Target, a DUF2004 domain-containing protein (possibly a single domain of it): MINNLSIVENIEEAETQALHFGLDVTGMDPDSVIMKVNEYIVLNAITKPVPETNSIQIELSDILTLRNEITDFIAEYRVLNILAGESKRYIVLCKLEDEHNDSYDLLFYVLDDNNNLELLTADEWPDVEKLYEEQV

Starting binder, a nanobody: EVQLVESGGGLVQAGESLRLSCAASGSVEDILFMGWYRQPPGKQREGVAAINPPGGKEYAESVKGRFAISKANAKNTVYLQMNSLRPEDTAVYYCKVATTEGDYWGQGTQVTVSS

Folding the sequences together gives this model.
Amino acid sequence: MINNLSIVENIEEAETQALHFGLDVTGMDPDSVIMKVNEYIVLNAITKPVPETNSIQIELSDILTLRNEITDFIAEYRVLNILAGESKRYIVLCKLEDEHNDSYDLLFYVLDDNNNLELLTADEWPDVEKLYEEQV
Amino acid sequence: EVQLVESGGGLVQAGESLRLSCAASGSVEDILFMGWYRQPPGKQREGVAAINPPGGKEYAESVKGRFAISKANAKNTVYLQMNSLRPEDTAVYYCKVATTEGDYWGQGTQVTVSS
């Protein structure tokens, strides 16, 4: 399954996506909400490895080459964790070029049975945060 | 409506430099990012460099340290400085401006690097 994120064009779409992803837009004017949601979508729109192969198993510490479906940029990411929830698996990535920095962003995704990456929904975050903390 | 005009392409020898320019016409609102993409012969178009409104930059691994993206906000213009060019940099280079209303693309400019 391919991750089909799309830029939102109006406040109704933006509020719907903010609620869906768990983005806090409290007190923001409509244009700012639209920009925040679209900046989030652009940053997080990575998908399955390039080139795509159905035989590739994703394992801890792998380096994945992923395409951002909005920007078409291709970059390398390190698999830091694979988290097993009750019905879903989650993957934690960092951009490979950042992995030796004192700090770097962690990217969290649902990993489906076809190795597609999908953004977490608001409802998924509490479980994922708990699973991640247990891996310490 | 935004129209993009690219310039600066050409034929050069390996090791030389080129600077691409892309000027956007009209009122450009709600820009998400601006960037350069390239399509090598017989290959898919790929991202080369992008810059966002605060000035954050991203580069393809193959061009890091050799290419530099910049912008001139007052002129609605984005630049790509390409140093230490290699034959594998040969491609049609396209400017892109992504906005909340949609993406705008230039017509492309040919860059050919001979060995």

The site on the target combines helical residues (I34, M35, N38, E39, V42, L43, E97), strand residues (F73, K95) and loop residues (I7, V8, E9, I70, T71, D105). The nanobody is numbered sequentially along its chain, without an antibody numbering scheme. All structures and effects on binding are computed, not measured, and may be mistaken. Each mutant is made from and compared with the template, the best design so far, which is initially the starting binder.

The binder's K57, in CDR2, makes no steady contact with the target. What does K57F do?

Prediction: The edit is expected to enhance affinity, and F57 enters the template. It only grazes the target's K95. Elsewhere, the binder's P53 now rests against target E39, while binder D30 loses contact with target M35. Removing a positive charge near K95 may help, as may the adjustment in fit.

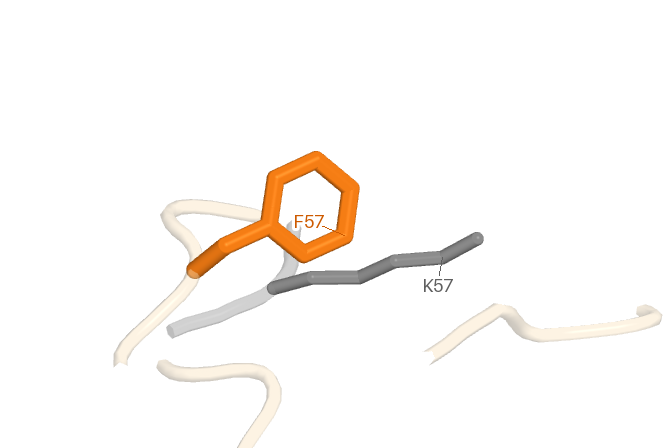
K57F, with the old side chain gray and the new one orange; target residues are blue in close-ups, but none is near enough to draw here. In every panel, a dashed line is a polar contact in that particular model; the discussion ignores those that don't recur across predictions.

F33, in the binder's CDR1, lies against the target's V42 and T71. How does F33L fare?

Prediction: It is expected to hurt badly, so F33 stays. The mutant has no reliably modelled binding position. Leucine is also hydrophobic, but probably cannot fill the space that the flat ring occupies.

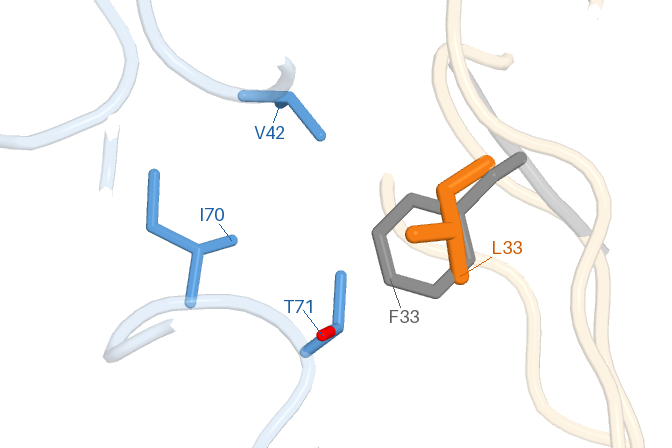
F33L with target residues V42, I70 and T71.

The binder's Y59, in CDR2, brushes the target's F73. What follows from Y59N?

Prediction: Affinity is expected to fall, and the template keeps Y59. N59 still brushes F73, but the binder's P53 loses its packing on target E39. A small polar side chain may give CDR2 less support than tyrosine does.

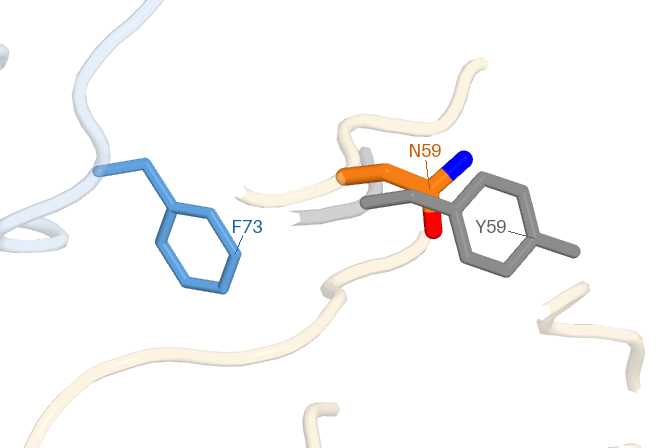
Y59N with target residue F73.

N52, also in CDR2, has only marginal contact with the target's T71. What is the effect of N52T?

Prediction: This edit is predicted to be advantageous, and the template takes T52. Threonine makes no steady contact with the target, so the contacts do not explain the gain. Its branched side chain might steady the loop.

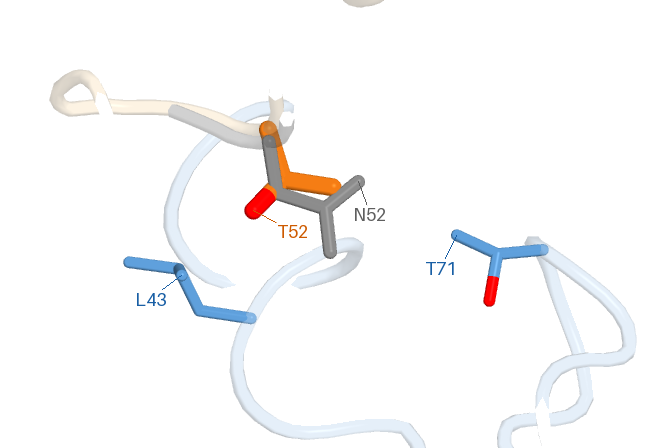
N52T with target residues L43 and T71.

In the updated template, binder F33 still sits against target V42 and T71. What does F33L do in this setting?

Prediction: Again, a large loss of affinity is expected, and F33 remains. This time the contacts can be read: L33 retains T71 but loses V42. That suggests the ring is needed to span the gap between the target's helix and loop.

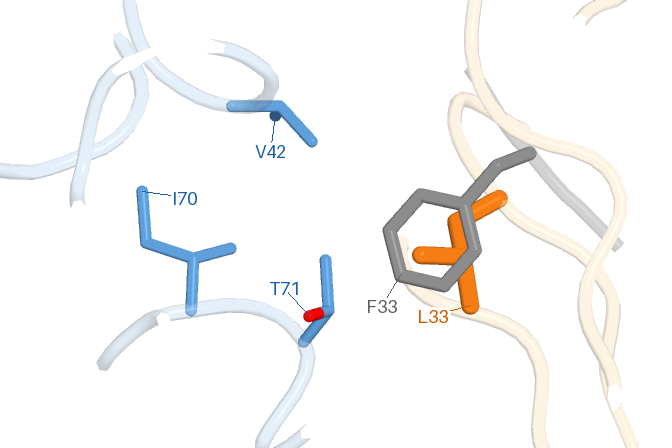
F33L in the updated template, with target residues V42, I70 and T71.

The binder's E58, in CDR2, packs against target F73 and forms a salt bridge with target K95. What happens with E58K?

Prediction: The edit is predicted to be severely damaging and is dropped. No dependable arrangement of the complex emerges. Reversing the charge probably turns an attraction to K95 into a repulsion.

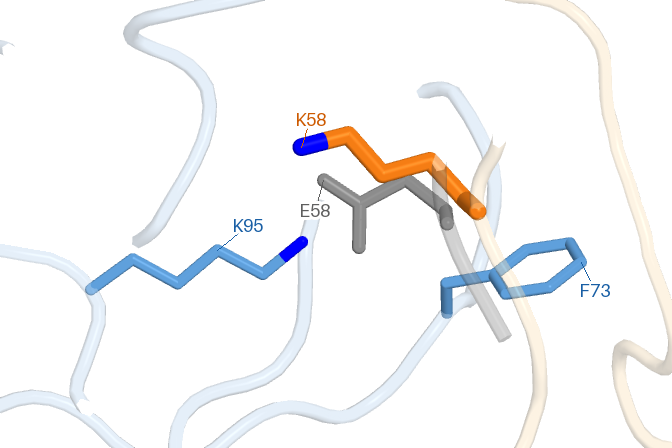
E58K with target residues F73 and K95.

D30, in the binder's CDR1, has no steady target contact in the current template. How does D30K compare?

Prediction: It is expected to help, and K30 is carried forward. The lysine just reaches the target's M35 and forms no salt bridge. The target is rich in acidic residues, so trading a negative charge for a positive one may improve the longer-range electrostatics.

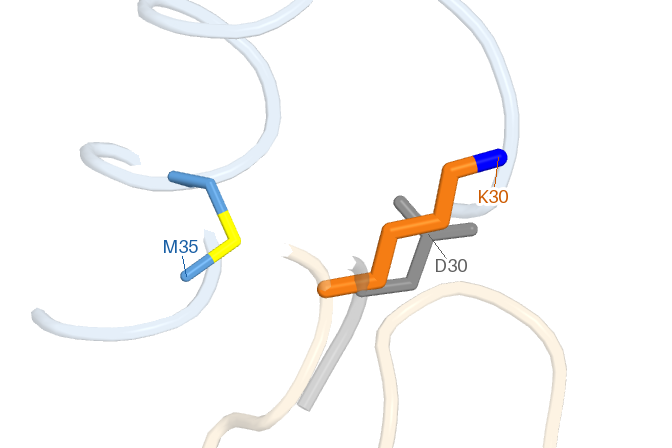
D30K with target residue M35.

Binder Y59 still touches target F73 only lightly. What comes of Y59I?

Prediction: The edit is predicted to be tolerated, with no clear gain, so Y59 stays. I59 keeps the light touch on F73, and the binder's P54 gains packing against target L43. Since isoleucine serves where asparagine does not, hydrophobic bulk seems to matter more here than an aromatic ring.

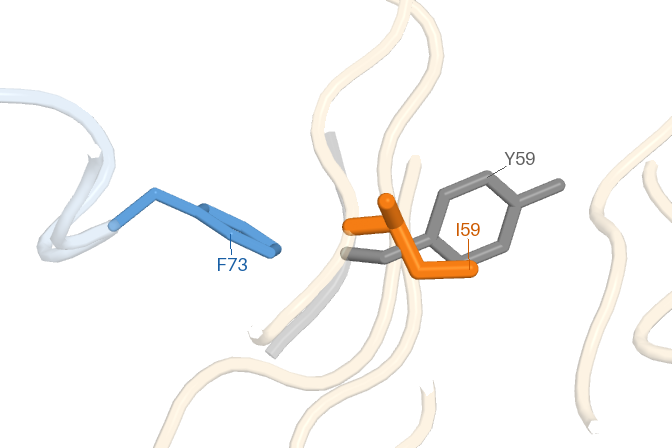
Y59I with target residue F73.

Binder E58 both lies against target F73 and pairs with target K95. What does E58L do?

Prediction: This mutant is expected to reduce affinity and is set aside. L58 keeps the packing on F73 but cannot form the salt bridge, and the binder's P53 loses contact with target V42. The predicted order of glutamate, then leucine, then lysine suggests that charge matters: attraction is best, its absence costs something, and repulsion costs much more.

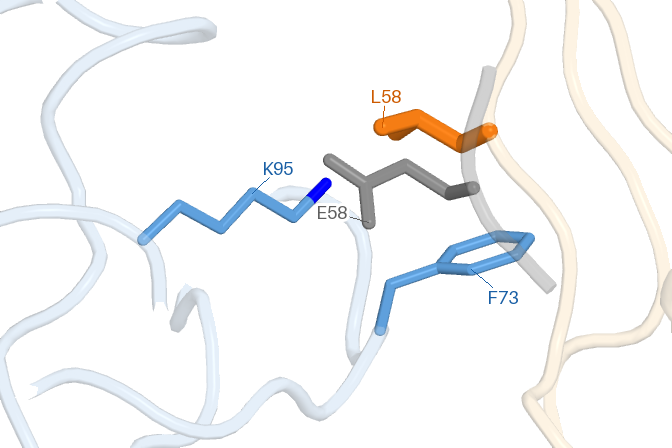
E58L with target residues F73 and K95.

T100, in the binder's CDR3, rests on the target's I34. How does T100R fare?

Prediction: A steep drop in affinity is expected, and T100 is retained. The mutant cannot be placed on the target with confidence. Arginine is probably too long and polar for a close fit against I34, even on an acidic target.

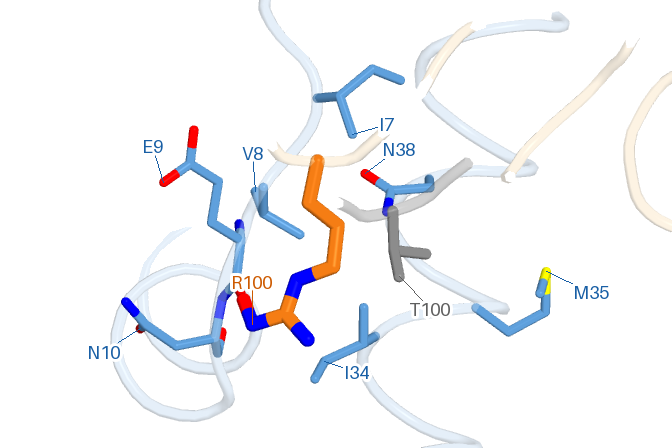
T100R with target residues I7, V8, E9, N10, I34, M35 and N38.

The binder's G56, in CDR2, has no lasting contact with the target. What is the effect of G56S?

Prediction: The edit is expected to enhance affinity, and S56 joins the template. Serine makes no lasting contact either, leaving the gain without a direct explanation. Replacing glycine may limit the loop's flexibility and so lower the cost of holding it in its bound shape.

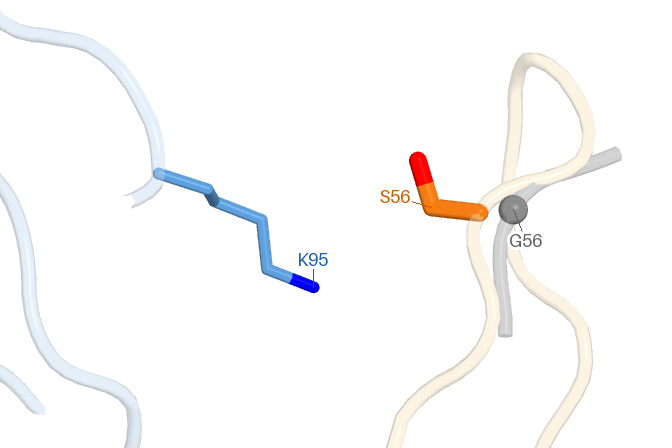
G56S with target residue K95.

A50, in the binder's CDR2, sits against the target's F73. What follows from A50F?

Prediction: It is predicted to be highly damaging, so A50 stays. The modelled complex no longer has a trustworthy geometry. Two aromatic rings can pack well together, but if a methyl group already reaches F73, there is probably no room for a second ring.

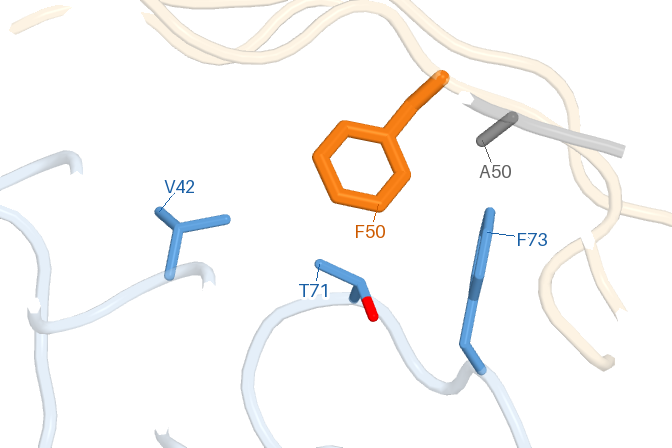
A50F with target residues V42, T71 and F73.

Binder F33 continues to contact target V42 and T71. What happens with F33S?

Prediction: Serine is expected to hurt greatly, and the template is unchanged. No convincing bound position is found. As with leucine, lost packing is the likely cause, and a small polar side chain would leave still more space empty.

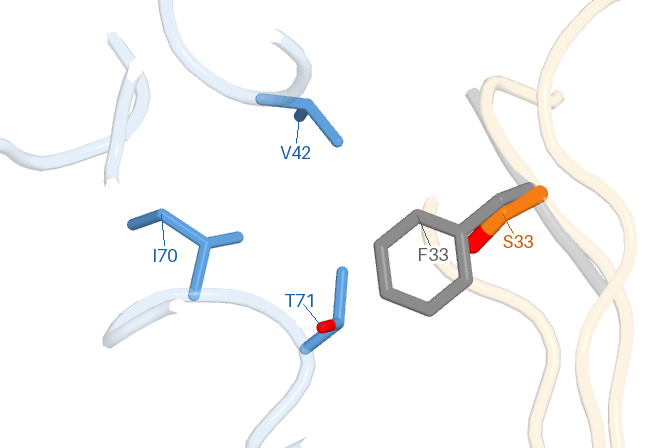
F33S laid onto the template's pose, with target residues V42, I70 and T71.

The binder's F57 now skims the target's K95 and E97. How does F57L compare?

Prediction: Affinity is expected to stay about the same, and F57 is kept. L57 skims the same residues. The earlier benefit of K57F therefore probably comes from removing lysine or adding general hydrophobicity, with no particular need for a ring.

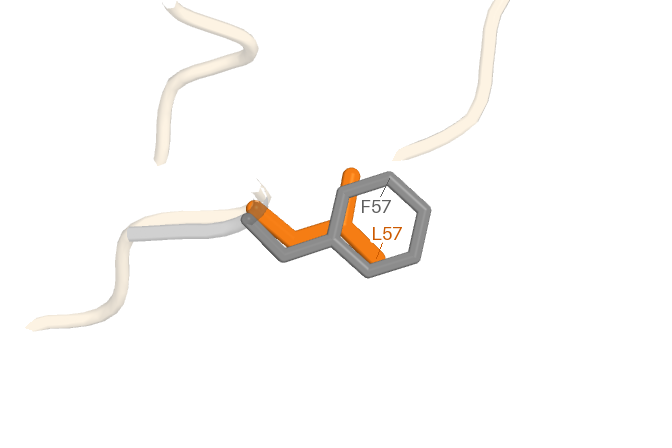
F57L, with no target residue near enough to draw.

Binder A50 still presents its methyl group to target F73. What does A50W do?

Prediction: This edit is expected to reduce affinity sharply and is discarded. The binder's placement on the target becomes uncertain. Tryptophan and phenylalanine fare alike, which supports the idea of a tight space that cannot hold a large side chain.

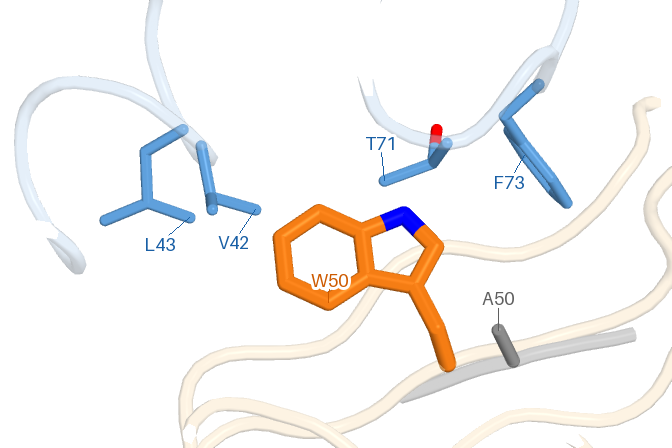
A50W with target residues V42, L43, T71 and F73.

P53, in the binder's CDR2, lies against E39 and V42 on a target helix. What comes of P53S?

Prediction: The edit is expected to hurt, so P53 remains. S53 has no steady contact with the target. The proline ring offers a compact nonpolar surface to the helix, and serine apparently gives that up with nothing in return.

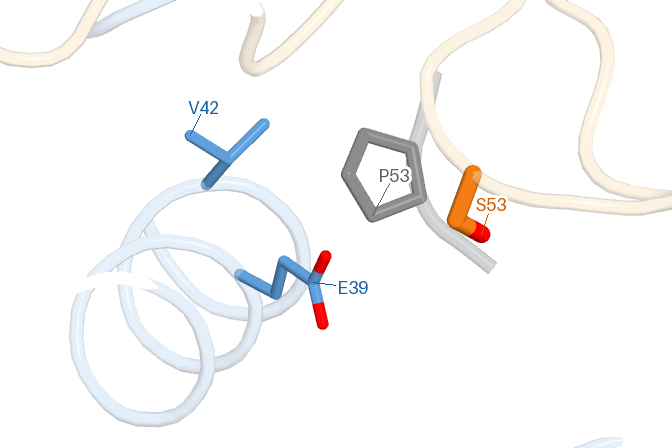
P53S with target residues E39 and V42.

Starting again from binder P53, with its packing on target E39 and V42, what is the effect of P53R?

Prediction: Arginine is predicted to be tolerated, leaving affinity roughly unchanged, and the template keeps P53. R53 gives up the helix packing but forms a salt bridge with the target's D105. The new interaction probably offsets the lost one, something serine cannot do.

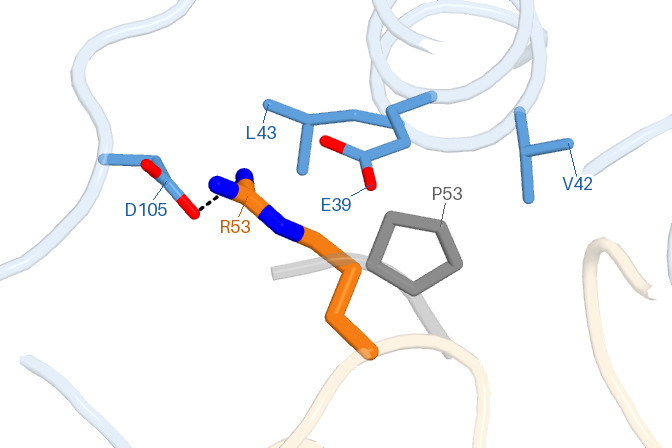
P53R with target residues E39, V42, L43 and D105.

The best design overall carries D30K, N52T, G56S and K57F. It is predicted to bind far better than the starting binder, and its interface is modelled with confidence.

Final binder: EVQLVESGGGLVQAGESLRLSCAASGSVEKILFMGWYRQPPGKQREGVAAITPPGSFEYAESVKGRFAISKANAKNTVYLQMNSLRPEDTAVYYCKVATTEGDYWGQGTQVTVSS

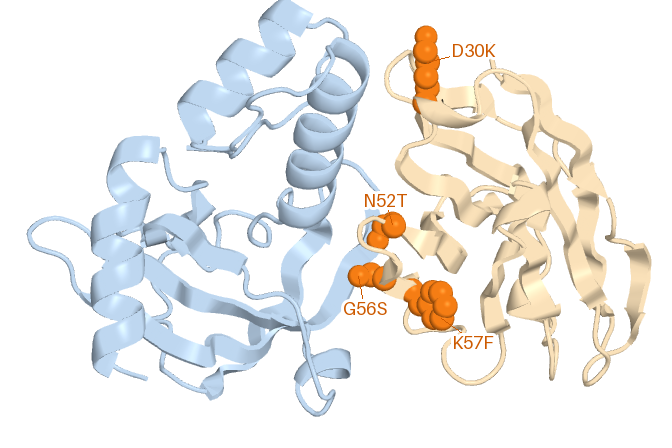
The whole final complex, with the target pale blue, the binder pale orange and the side chains that differ from the start as orange spheres.

The predictions favor preserving a closely fitted, mostly nonpolar core. On the binder, that means an aromatic F33 spanning target V42 and T71, a small A50 against target F73, and a compact T100 on target I34. Binder position 58 is best acidic, pairing with target K95 while lying against F73. Binder position 53 needs a useful contact, either proline on target E39 and V42 or arginine reaching target D105. Binder L32 packs against target I7, M35 and N38, while binder Y37 hydrogen-bonds to the backbone of target T71 and packs against F73. Both also carry the modelled interface, though neither is tested by an edit.

The predicted gains all come from binder positions with little or no direct contact: lysine at 30, threonine at 52, serine at 56 and an uncharged hydrophobic residue at 57. Position 59 also appears to prefer hydrophobic bulk. The predictions argue against shrinking F33, placing a large ring at 50 or arginine at 100, removing or reversing the charge at 58, and using serine at 53 or asparagine at 59.